Notes on an antibody Fv against a Bradyrhizobium DUF1127 protein

A lone tryptophan marked one end of the site, on a target helix that ran on through small alanines, glutamines and glutamates. The target was a DUF1127 domain-containing protein from Bradyrhizobium, possibly just one domain of it. All structures and outcomes here reflect how a structure prediction model saw the interface, and none was measured at the bench.

Target sequence: MSSAIELIVDGYARLKDRQSLEELRMHRRRLAVDLKARTGFDCRWSIAQVEQDIAVIEAGLETLSSPADRGQLPSQPIRRFAARA

Starting Fv: VH: EVQLVESGGDLVKPGGSLKLSCAASGFDFDLYFMSWVRQTPDKRLEWVATILIDSPSKYYPDTVKGRFTISRDNAKNTLYLQMSSLKSEDTAMYYCTRNLFDDLGITRFLDYWGQGTSVTVSS VL: NIMMTQSPSSLAVSAGEKVTMNCKSSQSLFSEEYNANYLAWYQQKPGQSPKLLIYWASTRASGVPDRFTGSGSGTDFTLTISSVQTEDLAVYYCHQVKSYHNRTFGGGTKLEIK

Backbone model:
Amino acid sequence: MSSAIELIVDGYARLKDRQSLEELRMHRRRLAVDLKARTGFDCRWSIAQVEQDIAVIEAGLETLSSPADRGQLPSQPIRRFAARA
Amino acid sequence: EVQLVESGGDLVKPGGSLKLSCAASGFDFDLYFMSWVRQTPDKRLEWVATILIDSPSKYYPDTVKGRFTISRDNAKNTLYLQMSSLKSEDTAMYYCTRNLFDDLGITRFLDYWGQGTSVTVSS
Amino acid sequence: NIMMTQSPSSLAVSAGEKVTMNCKSSQSLFSEEYNANYLAWYQQKPGQSPKLLIYWASTRASGVPDRFTGSGSGTDFTLTISSVQTEDLAVYYCHQVKSYHNRTFGGGTKLEIK
Repeated sequence: MSSAIELIVDGYARLKDRQSLEELRMHRRRLAVDLKARTGFDCRWSIAQVEQDIAVIEAGLETLSSPADRGQLPSQPIRRFAARA
Repeated sequence: EVQLVESGGDLVKPGGSLKLSCAASGFDFDLYFMSWVRQTPDKRLEWVATILIDSPSKYYPDTVKGRFTISRDNAKNTLYLQMSSLKSEDTAMYYCTRNLFDDLGITRFLDYWGQGTSVTVSS
Repeated sequence: NIMMTQSPSSLAVSAGEKVTMNCKSSQSLFSEEYNANYLAWYQQKPGQSPKLLIYWASTRASGVPDRFTGSGSGTDFTLTISSVQTEDLAVYYCHQVKSYHNRTFGGGTKLEIK
């Protein structure tokens, strides 16, 4: 049984709708950043669930690995939280 | 202390099946993506499977897709690899691995590896 | 598939010497979204399981000594050991995780201590 996020990602991938997948990824990344910024509660379970969604979205985006020349702009810049520059 | 203990490796004939287990302890297993990586006799490492937290999302390379199934039982803190249609090329040490989950999030990198369980596929 | 090529396949050095080993990928491992590279280095000492040394190409994993440095970007990556210790005898592997469906390792570089 596919999860809800898997069904949504599969739908957008079948439509080759990269923009919707990138917007969904951006939304989830912002949520993960917000959860990681909280103090006072252990949010690791919630963070893990959001990270799972991101993993599904990124795997789906990979199935579109040759993005069309649709004039699509890159994703909005995000705050990098995983890099240890 | 994080521990990953693999079991179930055996000598099997080509075409056979085998189910590997990995007992996890020392961490909250149901928060972590888990993977299997194998090391062939020539010491090459090959990623075999990754499973996310809620089991439906599983990823495999083409070399094992359709023959191997990763699964997990979060109530038992146990990761599984069901192998079928085994070939001599599947002979390897099989490692249970955990995806790194640090303060910045879950990554695709593998931070803890078990000691491995040996699978030999030979006539 | 992203092919990973390591060089040299083996080398031997004296304790205290600087060691450099290389890893090349057939495609860029750079992530614009994370502004970083999907590359890790693993150490496997004789009789042991692999151990994570470096992730995101240049970030040392917890407990890894400062003498280990990862560098590079795109398709060319380097692991440097600034002053080799006897306990550094191992095979070193690079690993790319940019491809979610085909994560691949390099063939390894065997380091021996004279």

Numbering is sequential along each chain, and residues with no heavy-chain or light-chain label belong to the target. At the start, heavy-chain loops covered the helix from R44 and W45 to A59, while light-chain loops met R25, R29 and the stretch from A55 to E62. Each mutant was built on and compared with the parent, the best design so far.

The first mutant swapped S to N at heavy-chain position 55, in CDR-H2, and outperformed the start in silico. The serine had no steady contact, whereas the longer amide grazed M1, S2 and S3. Heavy-chain D54 gained packing on W45 and light-chain Y34 on E58, though heavy-chain S57 lost its backbone hydrogen bond to E6. The benefit may have come from these adjustments more than from the asparagine's faint contacts. This became the parent.

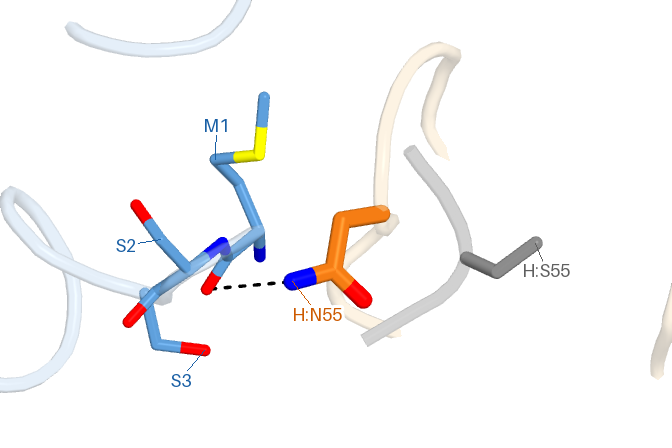
Heavy-chain S to N at position 55 near M1, S2 and S3, with the old side chain gray, the new one orange and target residues blue. These views use one predicted model apiece and draw its polar contacts as dashes; the text follows the consensus of the predictions, so the two can differ.

R to K at heavy-chain position 108, in CDR-H3, made no real predicted difference. The arginine had formed a salt bridge with E58. Lysine kept the charge but found no steady partner, and light-chain Y34 also lost its hydrogen bond to E58. The bridge therefore seemed dispensable, but the parent kept arginine.

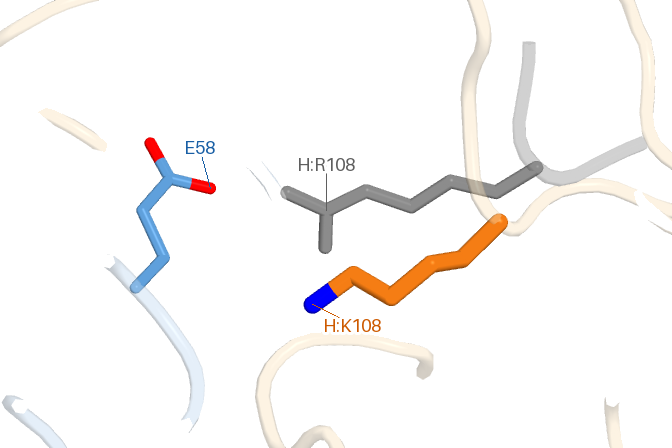
Heavy-chain R to K at position 108, with E58.

S to P at light-chain position 99, in CDR-L3, brought a large predicted loss. The serine had hydrogen-bonded to E62, and the mutant could not be placed reliably on the target. Proline has no hydrogen-bond donor and restricts the backbone, either of which could have unsettled this loop.

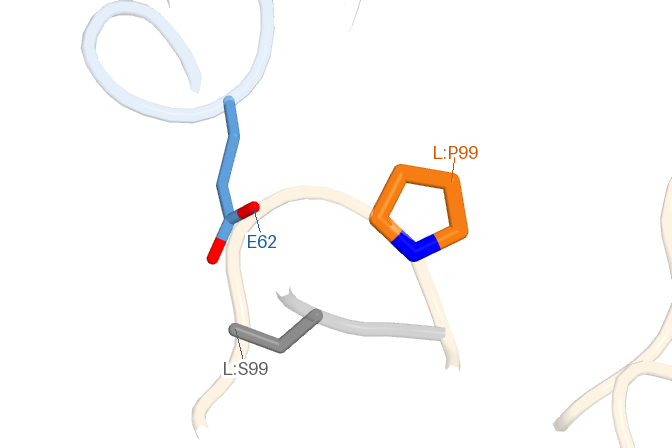
Heavy on neither side of the pose, this overlay shows light-chain S to P at position 99 beside E62.

With N to P at heavy-chain position 55, the mutant underperformed in silico. Where asparagine had only brushed the target's N-terminus, proline packed on S3, I5, E6 and Q52 and made a backbone hydrogen bond to Q52. However, heavy-chain I53 lost its packing on A48 and Q52, and heavy-chain D54 came off W45. The rigid ring apparently won its contacts at its neighbours' expense, and asparagine stayed.

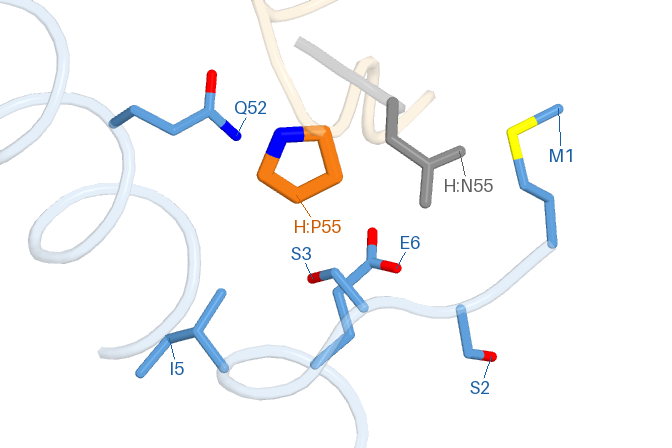
Heavy-chain N to P at position 55, with M1, S2, S3, I5, E6 and Q52.

Two heavy-chain swaps, L to Q at position 52 and F to L at position 101, together gave a predicted loss. The old leucine had packed on Q52 and A55, while glutamine kept only Q52, adding a hydrogen bond to its backbone. The phenylalanine had covered I47 and A48, but its smaller replacement made no steady contact, and the pose shifted. Reduced nonpolar cover of the helix was a plausible cause, though neither swap was tested alone.

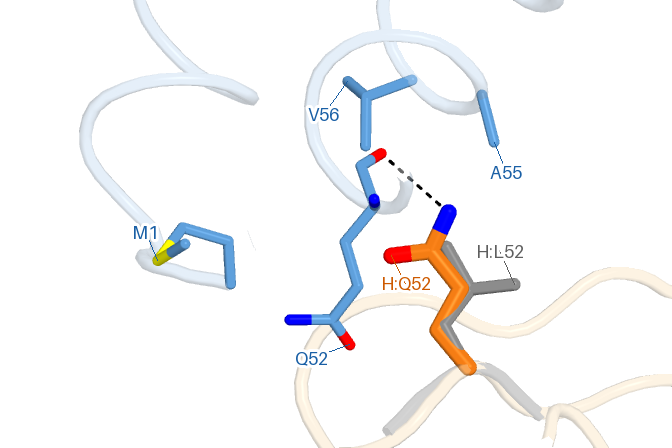
Heavy-chain L to Q at position 52, with the old binder laid onto the new pose beside M1, Q52, A55 and V56.

The next mutant combined L to F at heavy-chain position 31 with L to Y at heavy-chain position 104, and it underperformed in silico. The first position still packed on R44 and W45, and the second still hydrogen-bonded to K36 through the backbone, so the rings found no new partners. Heavy-chain D54 traded packing on W45 for a hydrogen bond to Q52. The contacts did not clearly explain the loss.

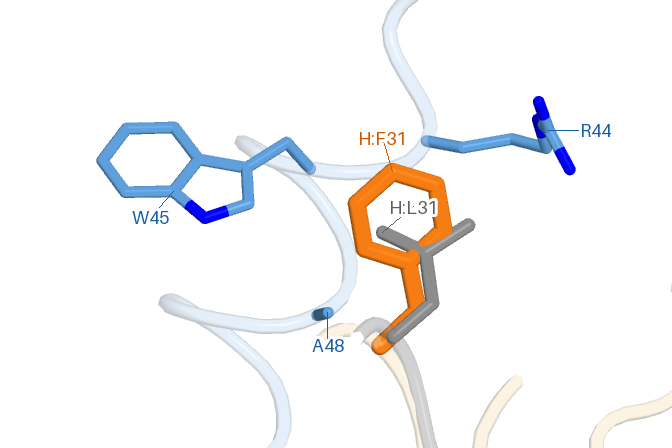
Heavy-chain L to F at position 31, with R44, W45 and A48.

A predicted loss followed I to W at heavy-chain position 106, in CDR-H3. Isoleucine had packed on both A48 and E51, but tryptophan touched only E51. Light-chain E33 also ended up near the like-charged E58. The bulky ring probably fitted this part of the helix less well than a compact branched side chain.

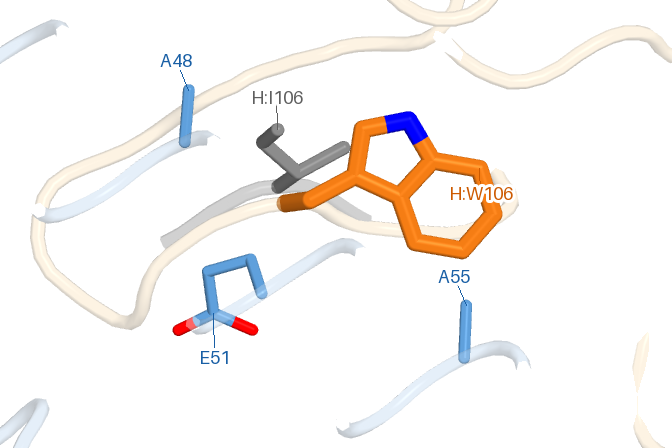
Heavy-chain I to W at position 106, with A48, E51 and A55.

I to L at heavy-chain position 53 and P to F at heavy-chain position 56 produced a predicted gain. Leucine kept the isoleucine's packing on A48 and Q52 and its backbone hydrogen bond to Q52, while exchanging W45 for Q49. The proline had hardly reached Q52, whereas phenylalanine packed on S3. CDR-H2 may have sat better between the helix and the N-terminus, but the credit could not be divided. Both swaps entered the parent.

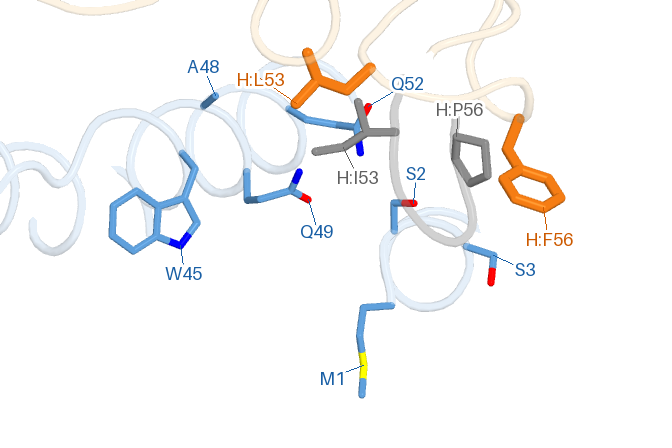
Heavy-chain I to L at position 53 and P to F at position 56, with M1, S2, S3, W45, A48, Q49 and Q52.

F to Y at heavy-chain position 33, paired with E to F at light-chain position 33, underperformed by a wide margin in silico. The heavy-chain phenylalanine had packed on Q52 and A55, and tyrosine replaced this with hydrogen bonds to the backbone of E51 and Q52. The light-chain glutamate had formed salt bridges with R25 and R29, which an uncharged ring could not do, although it packed on R29 and I78. Either the lost helix packing or the lost charge pairing could have been responsible.

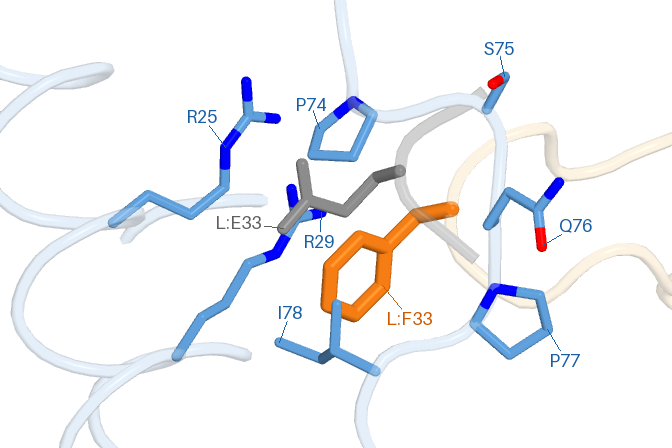
Light-chain E to F at position 33, with R25, R29 and the stretch from P74 to I78.

In light-chain CDR-L3, K to V at position 98 together with Y to K at position 100 caused a large predicted loss. The original lysine had only skimmed E62. The tyrosine had packed on A55, E58 and A59, hydrogen-bonded to E58 and reached E62 through a backbone hydrogen bond. No trustworthy pose emerged for the mutant. Removing the tyrosine was the likelier cause, though this pair could not establish that.

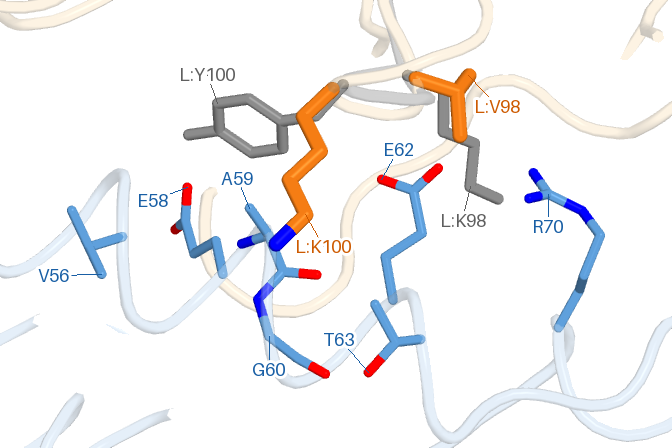
Light-chain K to V at position 98 and Y to K at position 100, laid onto the parent's pose near E58, A59 and E62.

Y to T at light-chain position 100, made alone, also underperformed badly in silico. The Fv took a different pose, with threonine hydrogen-bonding to D17 and packing on Q19, far along the chain from the tyrosine's partners. Threonine has a hydroxyl but no broad ring to lay across A55 and A59, which suggested that the ring helped hold the Fv at this site.

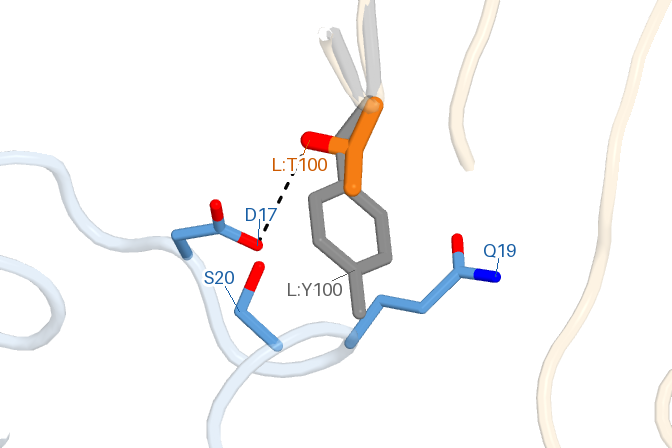
Light-chain Y to T at position 100, with the old binder laid onto the new pose beside D17, Q19 and S20.

A large predicted loss came from L to V at position 53 and D to L at position 103, both heavy-chain swaps. The leucine had packed on A48, Q49 and Q52, while the aspartate had only marginal contact with K36. The mutant had no dependable pose to inspect. Valine may have been too short, or removing the charge may have disturbed CDR-H3.

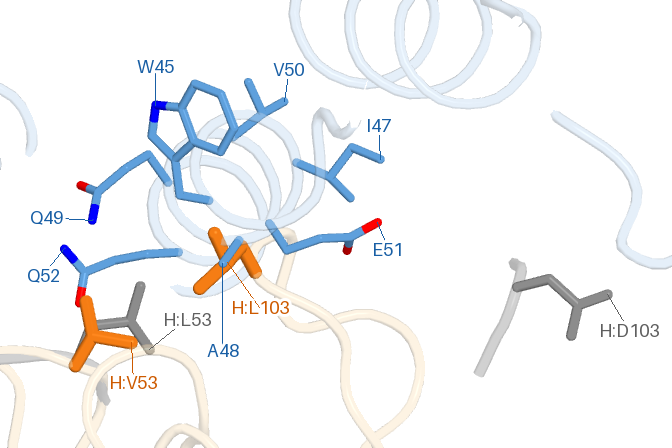
Heavy-chain L to V at position 53 and D to L at position 103, laid onto the parent's pose along W45 to Q52.

F to H at heavy-chain position 56 left the prediction about level. Histidine kept the packing on S3 and added S2, so this polar N-terminal patch seemed to accept either ring. Phenylalanine stayed in the parent.

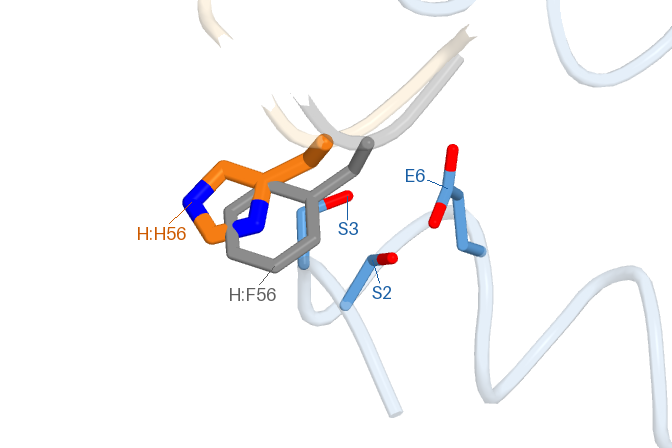
Heavy-chain F to H at position 56, with S2, S3 and E6.

F to R at heavy-chain position 101, together with H to Y at light-chain position 101, outperformed the parent in silico. The phenylalanine's packing on R44, I47 and A48 gave way to a salt bridge between arginine and E51. In CDR-L3, the histidine's hydrogen bond to E62 gave way to tyrosine packing on E62 and T63. A positive charge suited this acidic helix, and the larger ring extended cover along it, but either could have driven the gain. Both were carried forward.

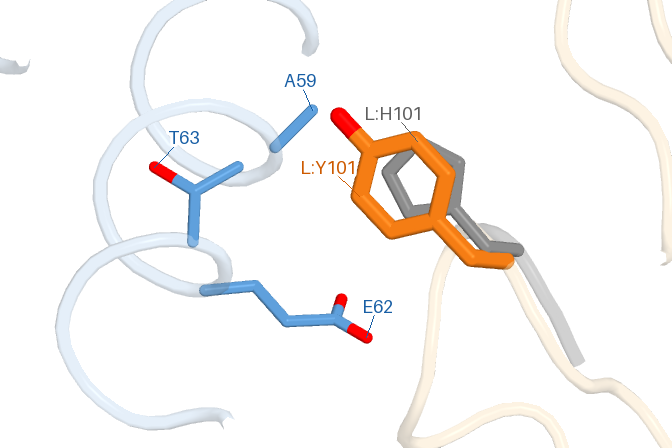
Light-chain H to Y at position 101, with A59, E62 and T63.

E to D at light-chain position 33 gave neither a predicted gain nor a loss. The shorter acid kept both salt bridges, to R25 and R29, but sat near the like-charged E58. New contacts with the target's tail, at I78, R80 and R84, brought no net benefit, and glutamate was retained.

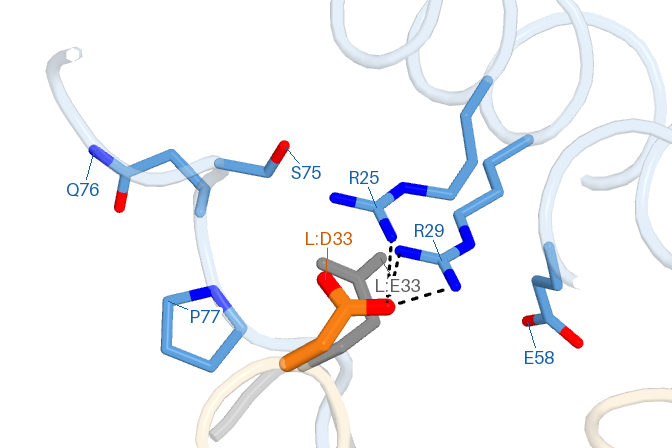
Light-chain E to D at position 33, with the old binder laid onto the new pose beside R25, R29, E58 and S75 to P77.

S to N at heavy-chain position 57, combined with E to D at light-chain position 33, ran even with the parent in silico. Asparagine traded the serine's hydrogen bond to E6 for packing on V56, and heavy-chain F56 left S3. Aspartate again paired with both arginines while lying close to E58. The N-terminal contacts appeared replaceable, and the parent stood.

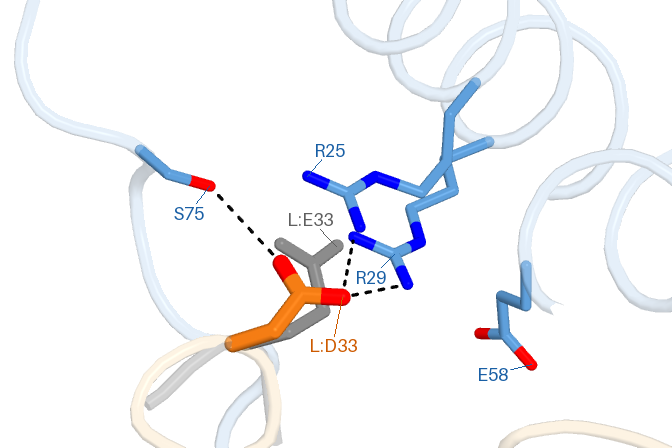
Light-chain E to D at position 33 in the double mutant, with the old binder laid onto the new pose beside R25, R29, E58 and S75.

The best design overall carried heavy-chain L53, N55, F56 and R101, plus light-chain Y101. It far outperformed the start in silico, and its interface was predicted with confidence.

Final Fv: VH: EVQLVESGGDLVKPGGSLKLSCAASGFDFDLYFMSWVRQTPDKRLEWVATILLDNFSKYYPDTVKGRFTISRDNAKNTLYLQMSSLKSEDTAMYYCTRNLRDDLGITRFLDYWGQGTSVTVSS VL: NIMMTQSPSSLAVSAGEKVTMNCKSSQSLFSEEYNANYLAWYQQKPGQSPKLLIYWASTRASGVPDRFTGSGSGTDFTLTISSVQTEDLAVYYCHQVKSYYNRTFGGGTKLEIK

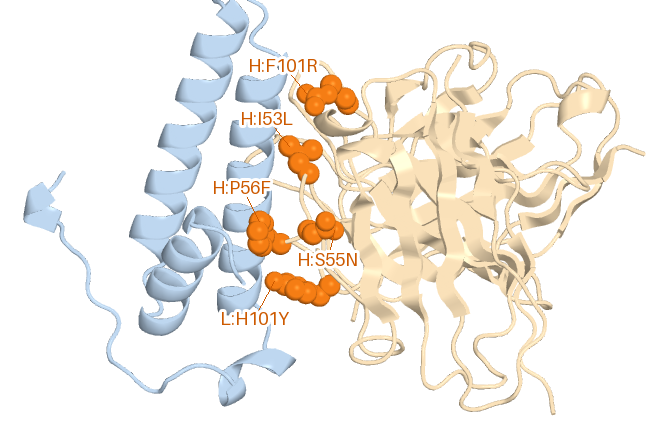
The whole final complex, with the target pale blue, the binder pale orange and side chains that differ from the start as orange spheres.

The predictions favored a binder that covered the helix from R44 to T63. The clearest preferences lay in CDR-L3: tyrosine at light-chain 100 across A55, E58 and A59, and serine at light-chain 99 beside E62. Around A48, Q52 and A55, they favored nonpolar side chains, namely phenylalanine at heavy-chain 33, leucine at heavy-chain 52 and 53, and isoleucine at heavy-chain 106, though only the last was tested alone. An acid of either length at light-chain 33 suited R25 and R29. Arginine at heavy-chain 101, facing E51, and tyrosine at light-chain 101, over E62 and T63, were favored as a pair, while heavy-chain 56, 57 and 108 tolerated conservative swaps. The changes to avoid, by these predictions, were proline at light-chain 99 or heavy-chain 55, tryptophan at heavy-chain 106, and loss of the ring at light-chain 100.